# Side-chain substitutions in a minibinder against ribosomal protein bL17

A lysine on one helix of the target meets three binder residues at once in the starting model, offering both a positive charge and a hydrocarbon stem. The target is large ribosomal subunit protein bL17 from Metamycoplasma arthritidis, and the binder is a helical protein of 90 residues. All structures and binding outcomes here are computed estimates, not measurements.

Target sequence: MANPKQVFRRNTEWWNHVERSLVTDLLIHGEIKTTLERAKRIKSKAEKMITLGKLNTLASRRQALKYLRLIPSKVANKDSVQYLFDTIAPKYKNRAGGYTRIIKIQNRAGDNAKMALIQLV

Starting binder: SKLLELAERLKEALENEDHEEFIEIAQEVQKEAPDENPEIKEKFDDLVEAFVKYYLNSDDDDEDEIEEAFKSLKEALKRFKEAVEKSANQ

Backbone model:
Amino acid sequence: MANPKQVFRRNTEWWNHVERSLVTDLLIHGEIKTTLERAKRIKSKAEKMITLGKLNTLASRRQALKYLRLIPSKVANKDSVQYLFDTIAPKYKNRAGGYTRIIKIQNRAGDNAKMALIQLV
Amino acid sequence: SKLLELAERLKEALENEDHEEFIEIAQEVQKEAPDENPEIKEKFDDLVEAFVKYYLNSDDDDEDEIEEAFKSLKEALKRFKEAVEKSANQ
Repeated sequence: MANPKQVFRRNTEWWNHVERSLVTDLLIHGEIKTTLERAKRIKSKAEKMITLGKLNTLASRRQALKYLRLIPSKVANKDSVQYLFDTIAPKYKNRAGGYTRIIKIQNRAGDNAKMALIQLV
Repeated sequence: SKLLELAERLKEALENEDHEEFIEIAQEVQKEAPDENPEIKEKFDDLVEAFVKYYLNSDDDDEDEIEEAFKSLKEALKRFKEAVEKSANQ
């Protein structure tokens, strides 16, 4: 059986990739359906990304570039980071936090996983 | 000056661990700091970078990495305040 510390490190690397993808998808699409556990785990990072967009400095853009997957957004000629900074963050200029919400939805058929919708508010 | 006041408020926000207040003050610094003072702009960019690294990882499990990021953030704030004070004395 693998050393618990080694197993934890491997899961952390895998989770970091999943987390970044989920956060990126949430920002681009405005909502995603995922497990309740994953929705809870990404909520903080998604809100922190919006905060980086509100700061809108070279440093905050560099950190968003390191974290988010660079994929096309729903706005032509804007990738995920440009979309965060130019479209999403301005919507929250006057809001001090609470940029997402989690809604529990019907469990997934087959494995009965607890599911949630996480949305930008 | 206004920038000196904001730099002191940034320090107080970090001491209180009030990340939302720090962000609000940083946005005000962006409005007050003209582009023509490159040292202040550079030190502010360094400060924001240090804060963002700390802020993004503040919920992570690695306490040593978080502590190192916070030390770097305090140092960047000190250097920003020094740049602002230097400018105000000229």

Each variant is built on, and compared with, the best design so far, called the template. Substitutions are always in the binder.

## 1. Positions 45, 60 and 61

With aspartate 45 to tryptophan, aspartate 60 to tryptophan and aspartate 61 to isoleucine, predicted binding is far weaker than in the template. Asp45, on helix 3, had grazed target Ala59. In the following loop, Asp60 had formed a salt bridge with target Lys45, while Asp61 had no steady partner. The variant cannot be placed reliably, perhaps because it trades three acids for greasy groups beside a basic surface.

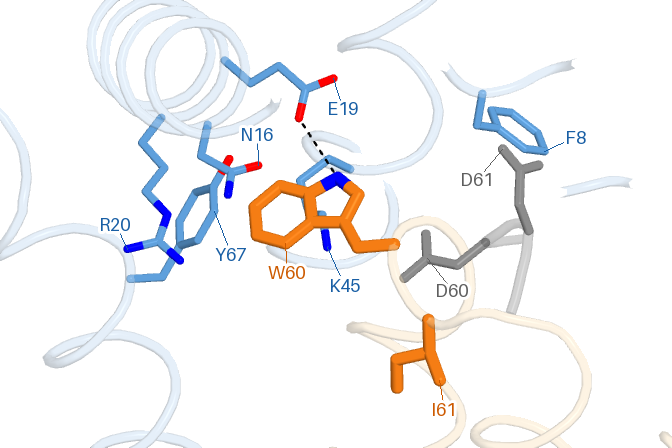
Aspartate 60 to tryptophan and aspartate 61 to isoleucine with target Phe8, Lys45 and Tyr67, showing old side chains in gray, new ones in orange and target residues in blue. Here and below, any dashes link polar atoms that lie close in one sampled model; only those that persist from model to model count as bonds in the text.

## 2. Positions 27, 49 and 55

The variant with glutamine 27 to isoleucine, glutamate 49 to aspartate and tyrosine 55 to methionine is predicted to perform worse than the template. Gln27, on helix 2, had hydrogen-bonded to the backbone of target Lys54. On helix 3, Glu49 had paired with target Arg62, and Tyr55 had rested on target Lys48 and Thr51. No dependable binding mode emerges, and the three effects cannot be separated.

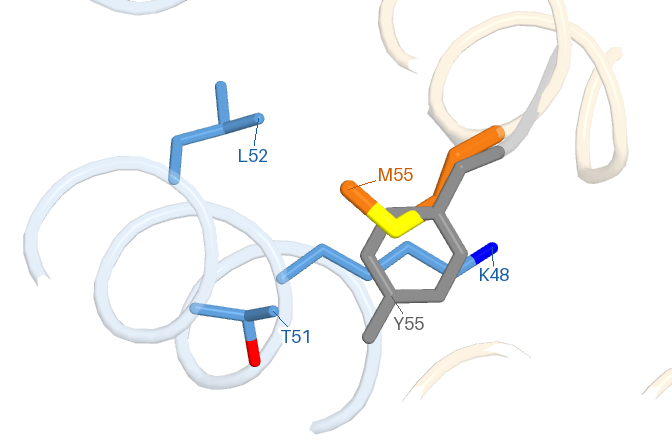
Tyrosine 55 to methionine with target Lys48, Thr51 and Leu52.

## 3. Position 60

With aspartate 60 to tryptophan alone, binding is expected to decrease. The new ring lies against target Tyr67, but this apparently does not repay the lost salt bridge to target Lys45.

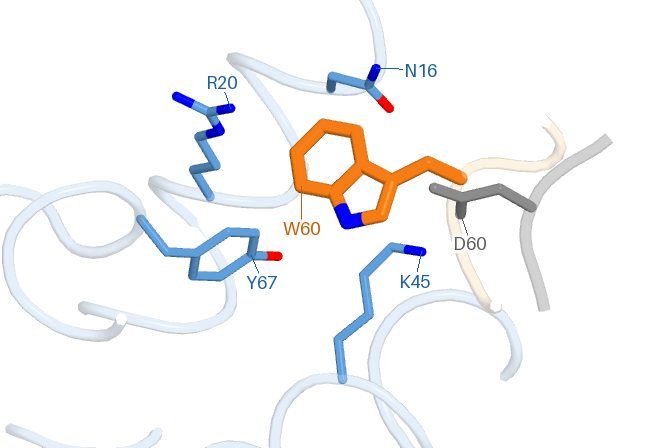
Aspartate 60 to tryptophan with target Lys45 and Tyr67.

## 4. Position 55

It would seem that tyrosine 55 to glutamate leaves predicted affinity much lower. The ring had covered target Lys48 and Thr51, and without it the model finds no convincing complex. Although an acid could pair with lysine, this spot probably needs a broad nonpolar face.

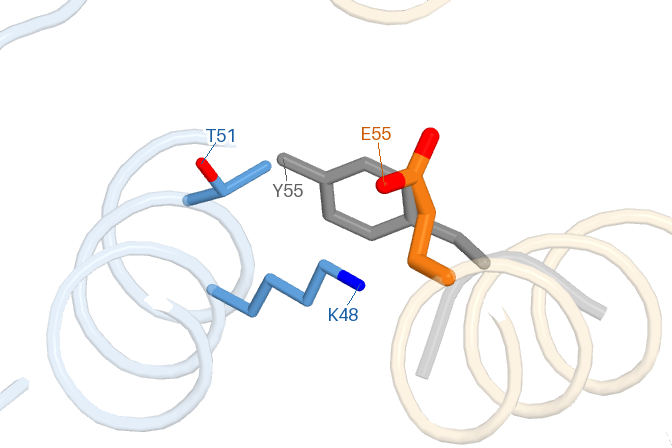
Tyrosine 55 to glutamate with target Lys48 and Thr51.

## 5. Position 24

For glutamate 24 to glutamine, the computed effect on binding is neutral. Neither side chain makes steady contact with the target from this point on helix 2, and the template is retained.

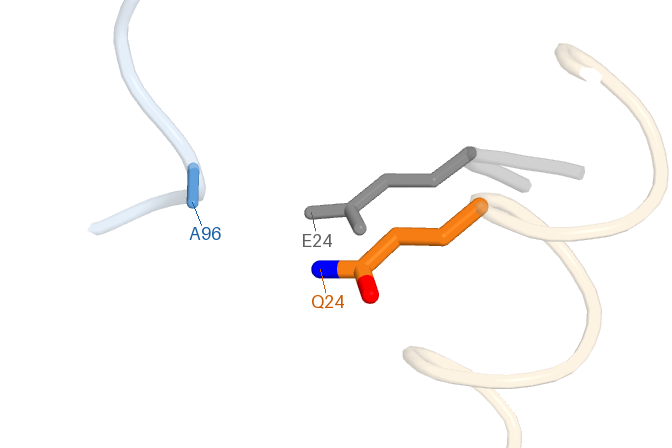
Glutamate 24 to glutamine with target Ala96.

## 6. Positions 27, 30 and 55

Together, glutamine 27 to methionine, glutamine 30 to lysine and tyrosine 55 to phenylalanine push predicted binding upward. Met27 gives up a hydrogen bond to lie along target Lys54 and Leu55. On the same helix, Gln30 had leaned on target Thr57, whereas Lys30 hydrogen-bonds to the backbone of target Leu55 and Asn56, where a helix ends and carbonyls tend to be free. Phe55 keeps the tyrosine's contacts.

Elsewhere, binder Leu56 gains a backbone hydrogen bond to target Lys45, and binder Val52 leaves target Ser60. No single substitution can take the credit, and all three enter the template.

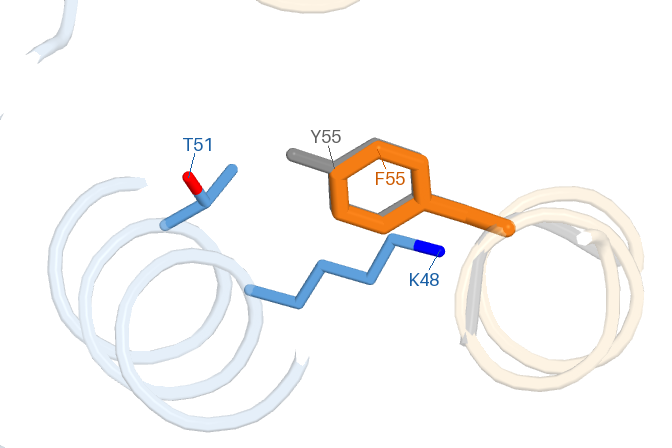
Tyrosine 55 to phenylalanine with target Lys48 and Thr51.

## 7. Positions 49 and 52

With glutamate 49 to tryptophan and valine 52 to isoleucine, the modelled association is far weaker. Glu49 had engaged target Ala59 and Arg62, while Val52, one turn along, had sat against target Leu52 and Gln63. The binder loses any well-defined placement, which could reflect crowding, the missing salt bridge or both.

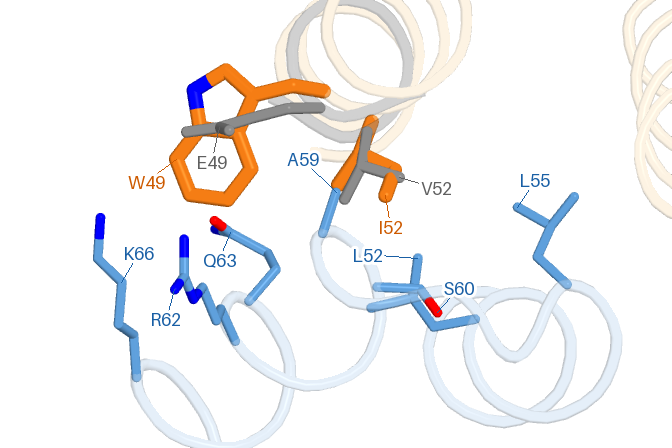
Glutamate 49 to tryptophan and valine 52 to isoleucine with target Leu52, Ala59, Arg62 and Gln63.

## 8. Position 55

The phenylalanine 55 to tryptophan variant is predicted to outperform the template, and it replaces it. The residue keeps its packing against target Lys48 and Thr51 and its backbone hydrogen bond to that lysine, while binder Leu56 loses touch with target Leu52. The contacts alone do not explain the gain, though the larger ring may cover the lysine's stem better.

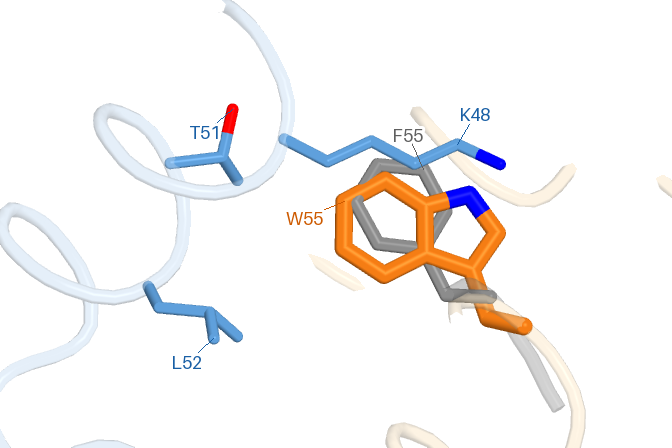
Phenylalanine 55 to tryptophan with target Lys48, Thr51 and Leu52.

## 9. Position 49

After glutamate 49 to alanine, binding is expected to fall. Alanine only brushes target Ala59 and Gln63, and the loss of the salt bridge to target Arg62 is the likely cause.

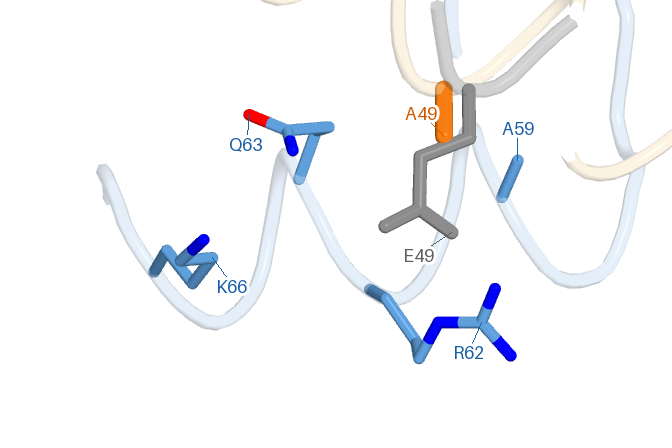
Glutamate 49 to alanine with target Ala59, Arg62 and Gln63.

## 10. Position 53

Lysine 53 to glutamine appears to leave predicted affinity about where it was. It removes a positive charge on helix 3 close to target Lys66, and the glutamine just skims that residue and target Gln63. Any repulsion is presumably mild, and Lys53 stays.

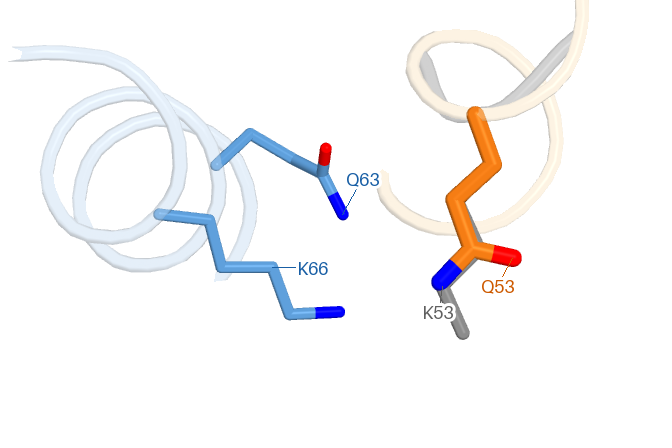
Lysine 53 to glutamine with target Gln63 and Lys66.

## 11. Position 52

The prediction for valine 52 to serine is unfavorable. Serine still meets target Gln63 but no longer reaches target Leu52, and its hydroxyl may be poorly suited to a spot beside a leucine.

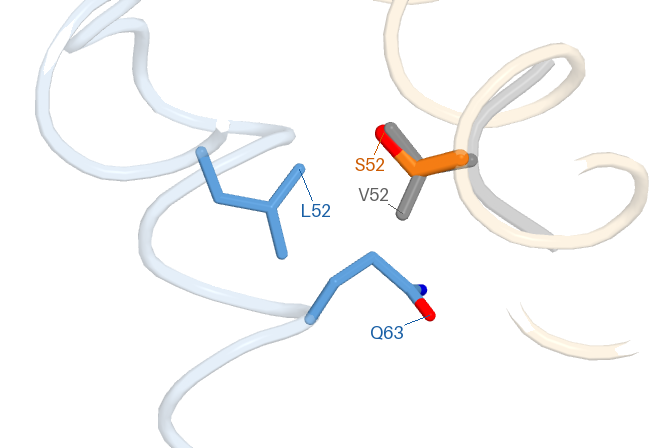
Valine 52 to serine with target Leu52 and Gln63.

## 12. Positions 38 and 52

Proline 38 to glutamate with valine 52 to alanine raises computed binding, and both are carried forward. Position 38, early in helix 3, has no steady target contact before or after. Like serine, Ala52 keeps only target Gln63, but here binder Leu56 regains target Leu52. A small, nonpolar, helix-favoring residue may seat the helix better, although a contribution from Glu38 cannot be excluded.

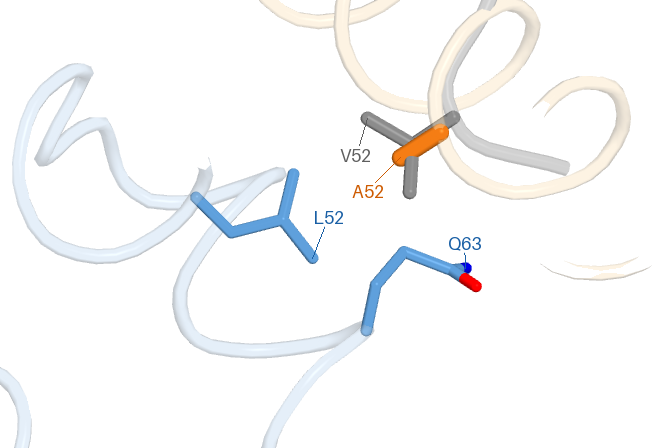
Valine 52 to alanine with target Leu52 and Gln63.

## 13. Position 56

In the leucine 56 to glutamate variant, the predicted interaction is much weaker. The leucine, near the end of helix 3, had nestled among target Lys48, Met49 and Leu52. Burying a charge in this largely nonpolar patch is probably costly, and the model no longer settles on a credible complex.

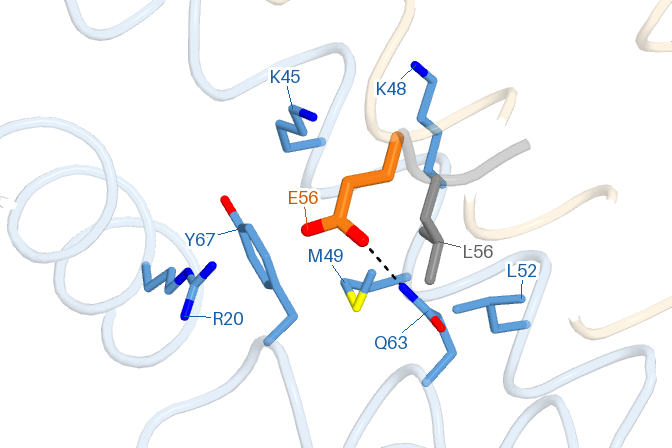
Leucine 56 to glutamate with target Lys48, Met49 and Leu52.

## 14. Positions 30 and 45

The variant with lysine 30 to tyrosine and aspartate 45 to glutamate performs far worse in the prediction. Tyr30 rests on target Thr57 and forfeits the lysine's hydrogen bonds to the target backbone. By this stage Asp45 packs against target Ala59, hydrogen-bonds to its backbone and pairs with target Arg62. The longer Glu45 keeps the hydrogen bond, but shifts its packing to target Leu58 and loses the salt bridge. Either substitution could be responsible.

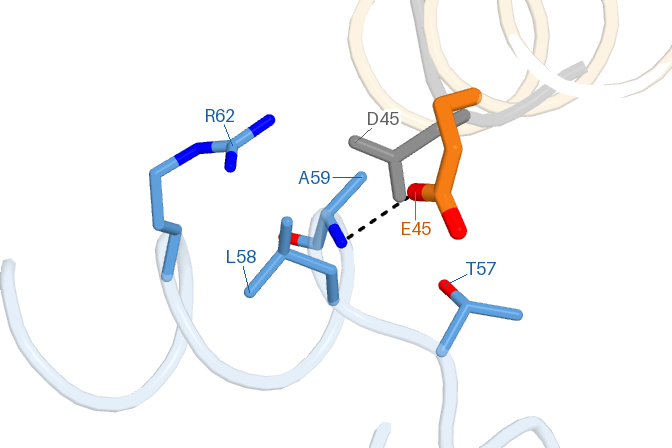
Aspartate 45 to glutamate with target Leu58, Ala59 and Arg62.

## 15. Position 23

With isoleucine 23 to alanine, binding is expected to increase, and this variant becomes the template. The isoleucine on helix 2 had pressed against target Thr51, which alanine scarcely reaches. Binder Ala52 now meets target Leu52, suggesting that less bulk here lets helix 3 settle closer.

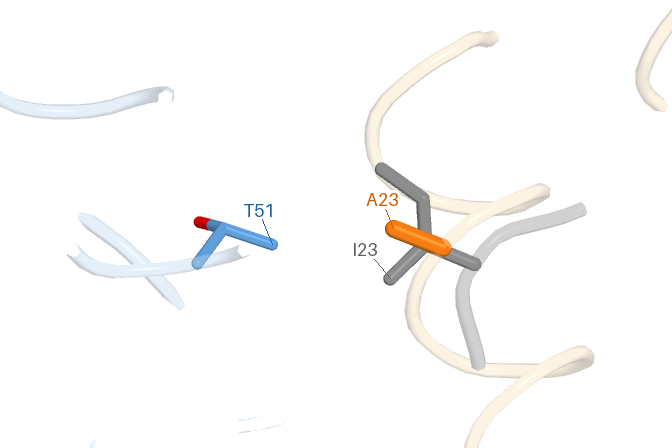
Isoleucine 23 to alanine with target Thr51.

## 16. Positions 53 and 77

Lysine 53 to glutamine with leucine 77 to methionine leaves modelled affinity essentially unchanged. Gln53 removes the like charge near target Lys66 but loosens contact with target Gln63. Position 77, on helix 4, stays outside the interface. Neither substitution is kept.

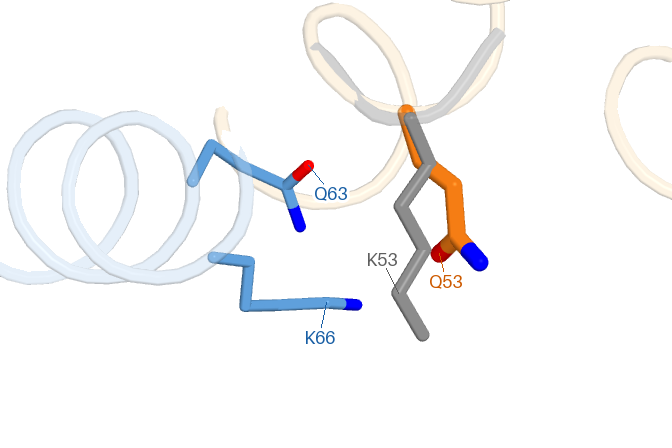
Lysine 53 to glutamine with target Gln63 and Lys66.

## 17. Position 42

The computed effect of glutamate 42 to arginine is neutral. Neither residue engages the target steadily from this part of helix 3, which probably explains why the charge reversal is tolerated. The template stands.

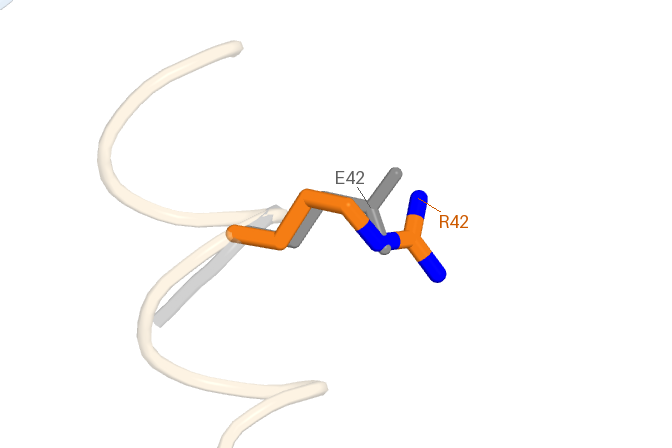
Glutamate 42 to arginine, with no target residue close enough to be drawn.

## 18. Position 48

Valine 48 to glutamine drives predicted binding sharply downward. The valine on helix 3 had fitted against target Leu55 and Ala59, whereas glutamine lies on target Thr57. Binder Asp45 loses its hold on target Ala59, and binder Ala52 parts from target Leu52. New contacts, from binder Glu20 to target Thr51 and binder Leu56 to target Tyr67, do not compensate. The longer polar side chain seems to shift the whole interface.

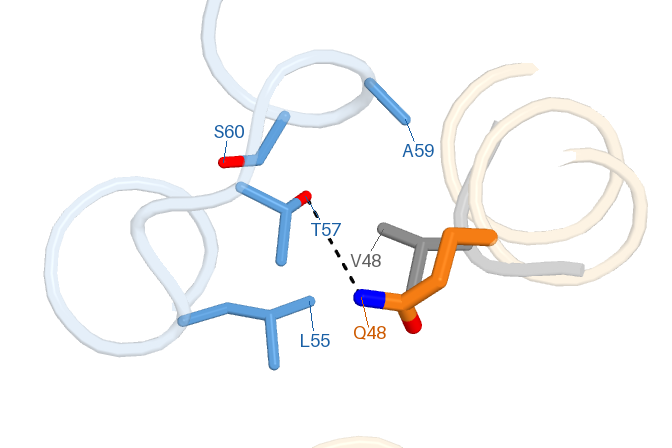
Valine 48 to glutamine with target Leu55, Thr57 and Ala59.

## What the predictions favor

The best design is variant 15, which has a confidently modelled interface and is predicted to bind far better than the start. It carries the substituted residues Ala23, Met27, Lys30, Glu38, Ala52 and Trp55.

Final binder: SKLLELAERLKEALENEDHEEFAEIAMEVKKEAPDENEEIKEKFDDLVEAFAKYWLNSDDDDEDEIEEAFKSLKEALKRFKEAVEKSANQ

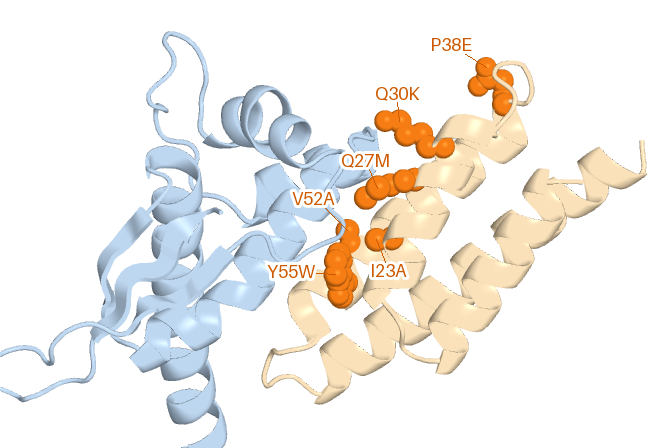
The final complex, with the target in pale blue, the binder in pale orange and side chains that differ from the start as orange spheres.

The predictions favor a nonpolar center on binder helix 3. Position 55 suits an aromatic ring, preferably tryptophan, over target Lys48 and Thr51. Position 56 suits leucine against target Met49 and Leu52, and position 48 a compact valine against target Leu55 and Ala59. Alanine is favored at 23 and, less certainly, at 52. Binder Met27 and Lys30, which improved the prediction as part of a group, engage target Lys54 to Asn56.

Around this center, the models favor acids facing the target's basic residues. Binder Asp45 and Glu49 pair with target Arg62, binder Asp59 with target Lys48, and binder Asp60 with target Lys45, though only Glu49 and Asp60 are tested singly. Binder positions 24, 42, 53 and 77 tolerate the substitutions tried. The predictions argue against acids at binder positions 55 and 56, polar side chains at 48 and 52, and giving up the salt bridges at 49 and 60.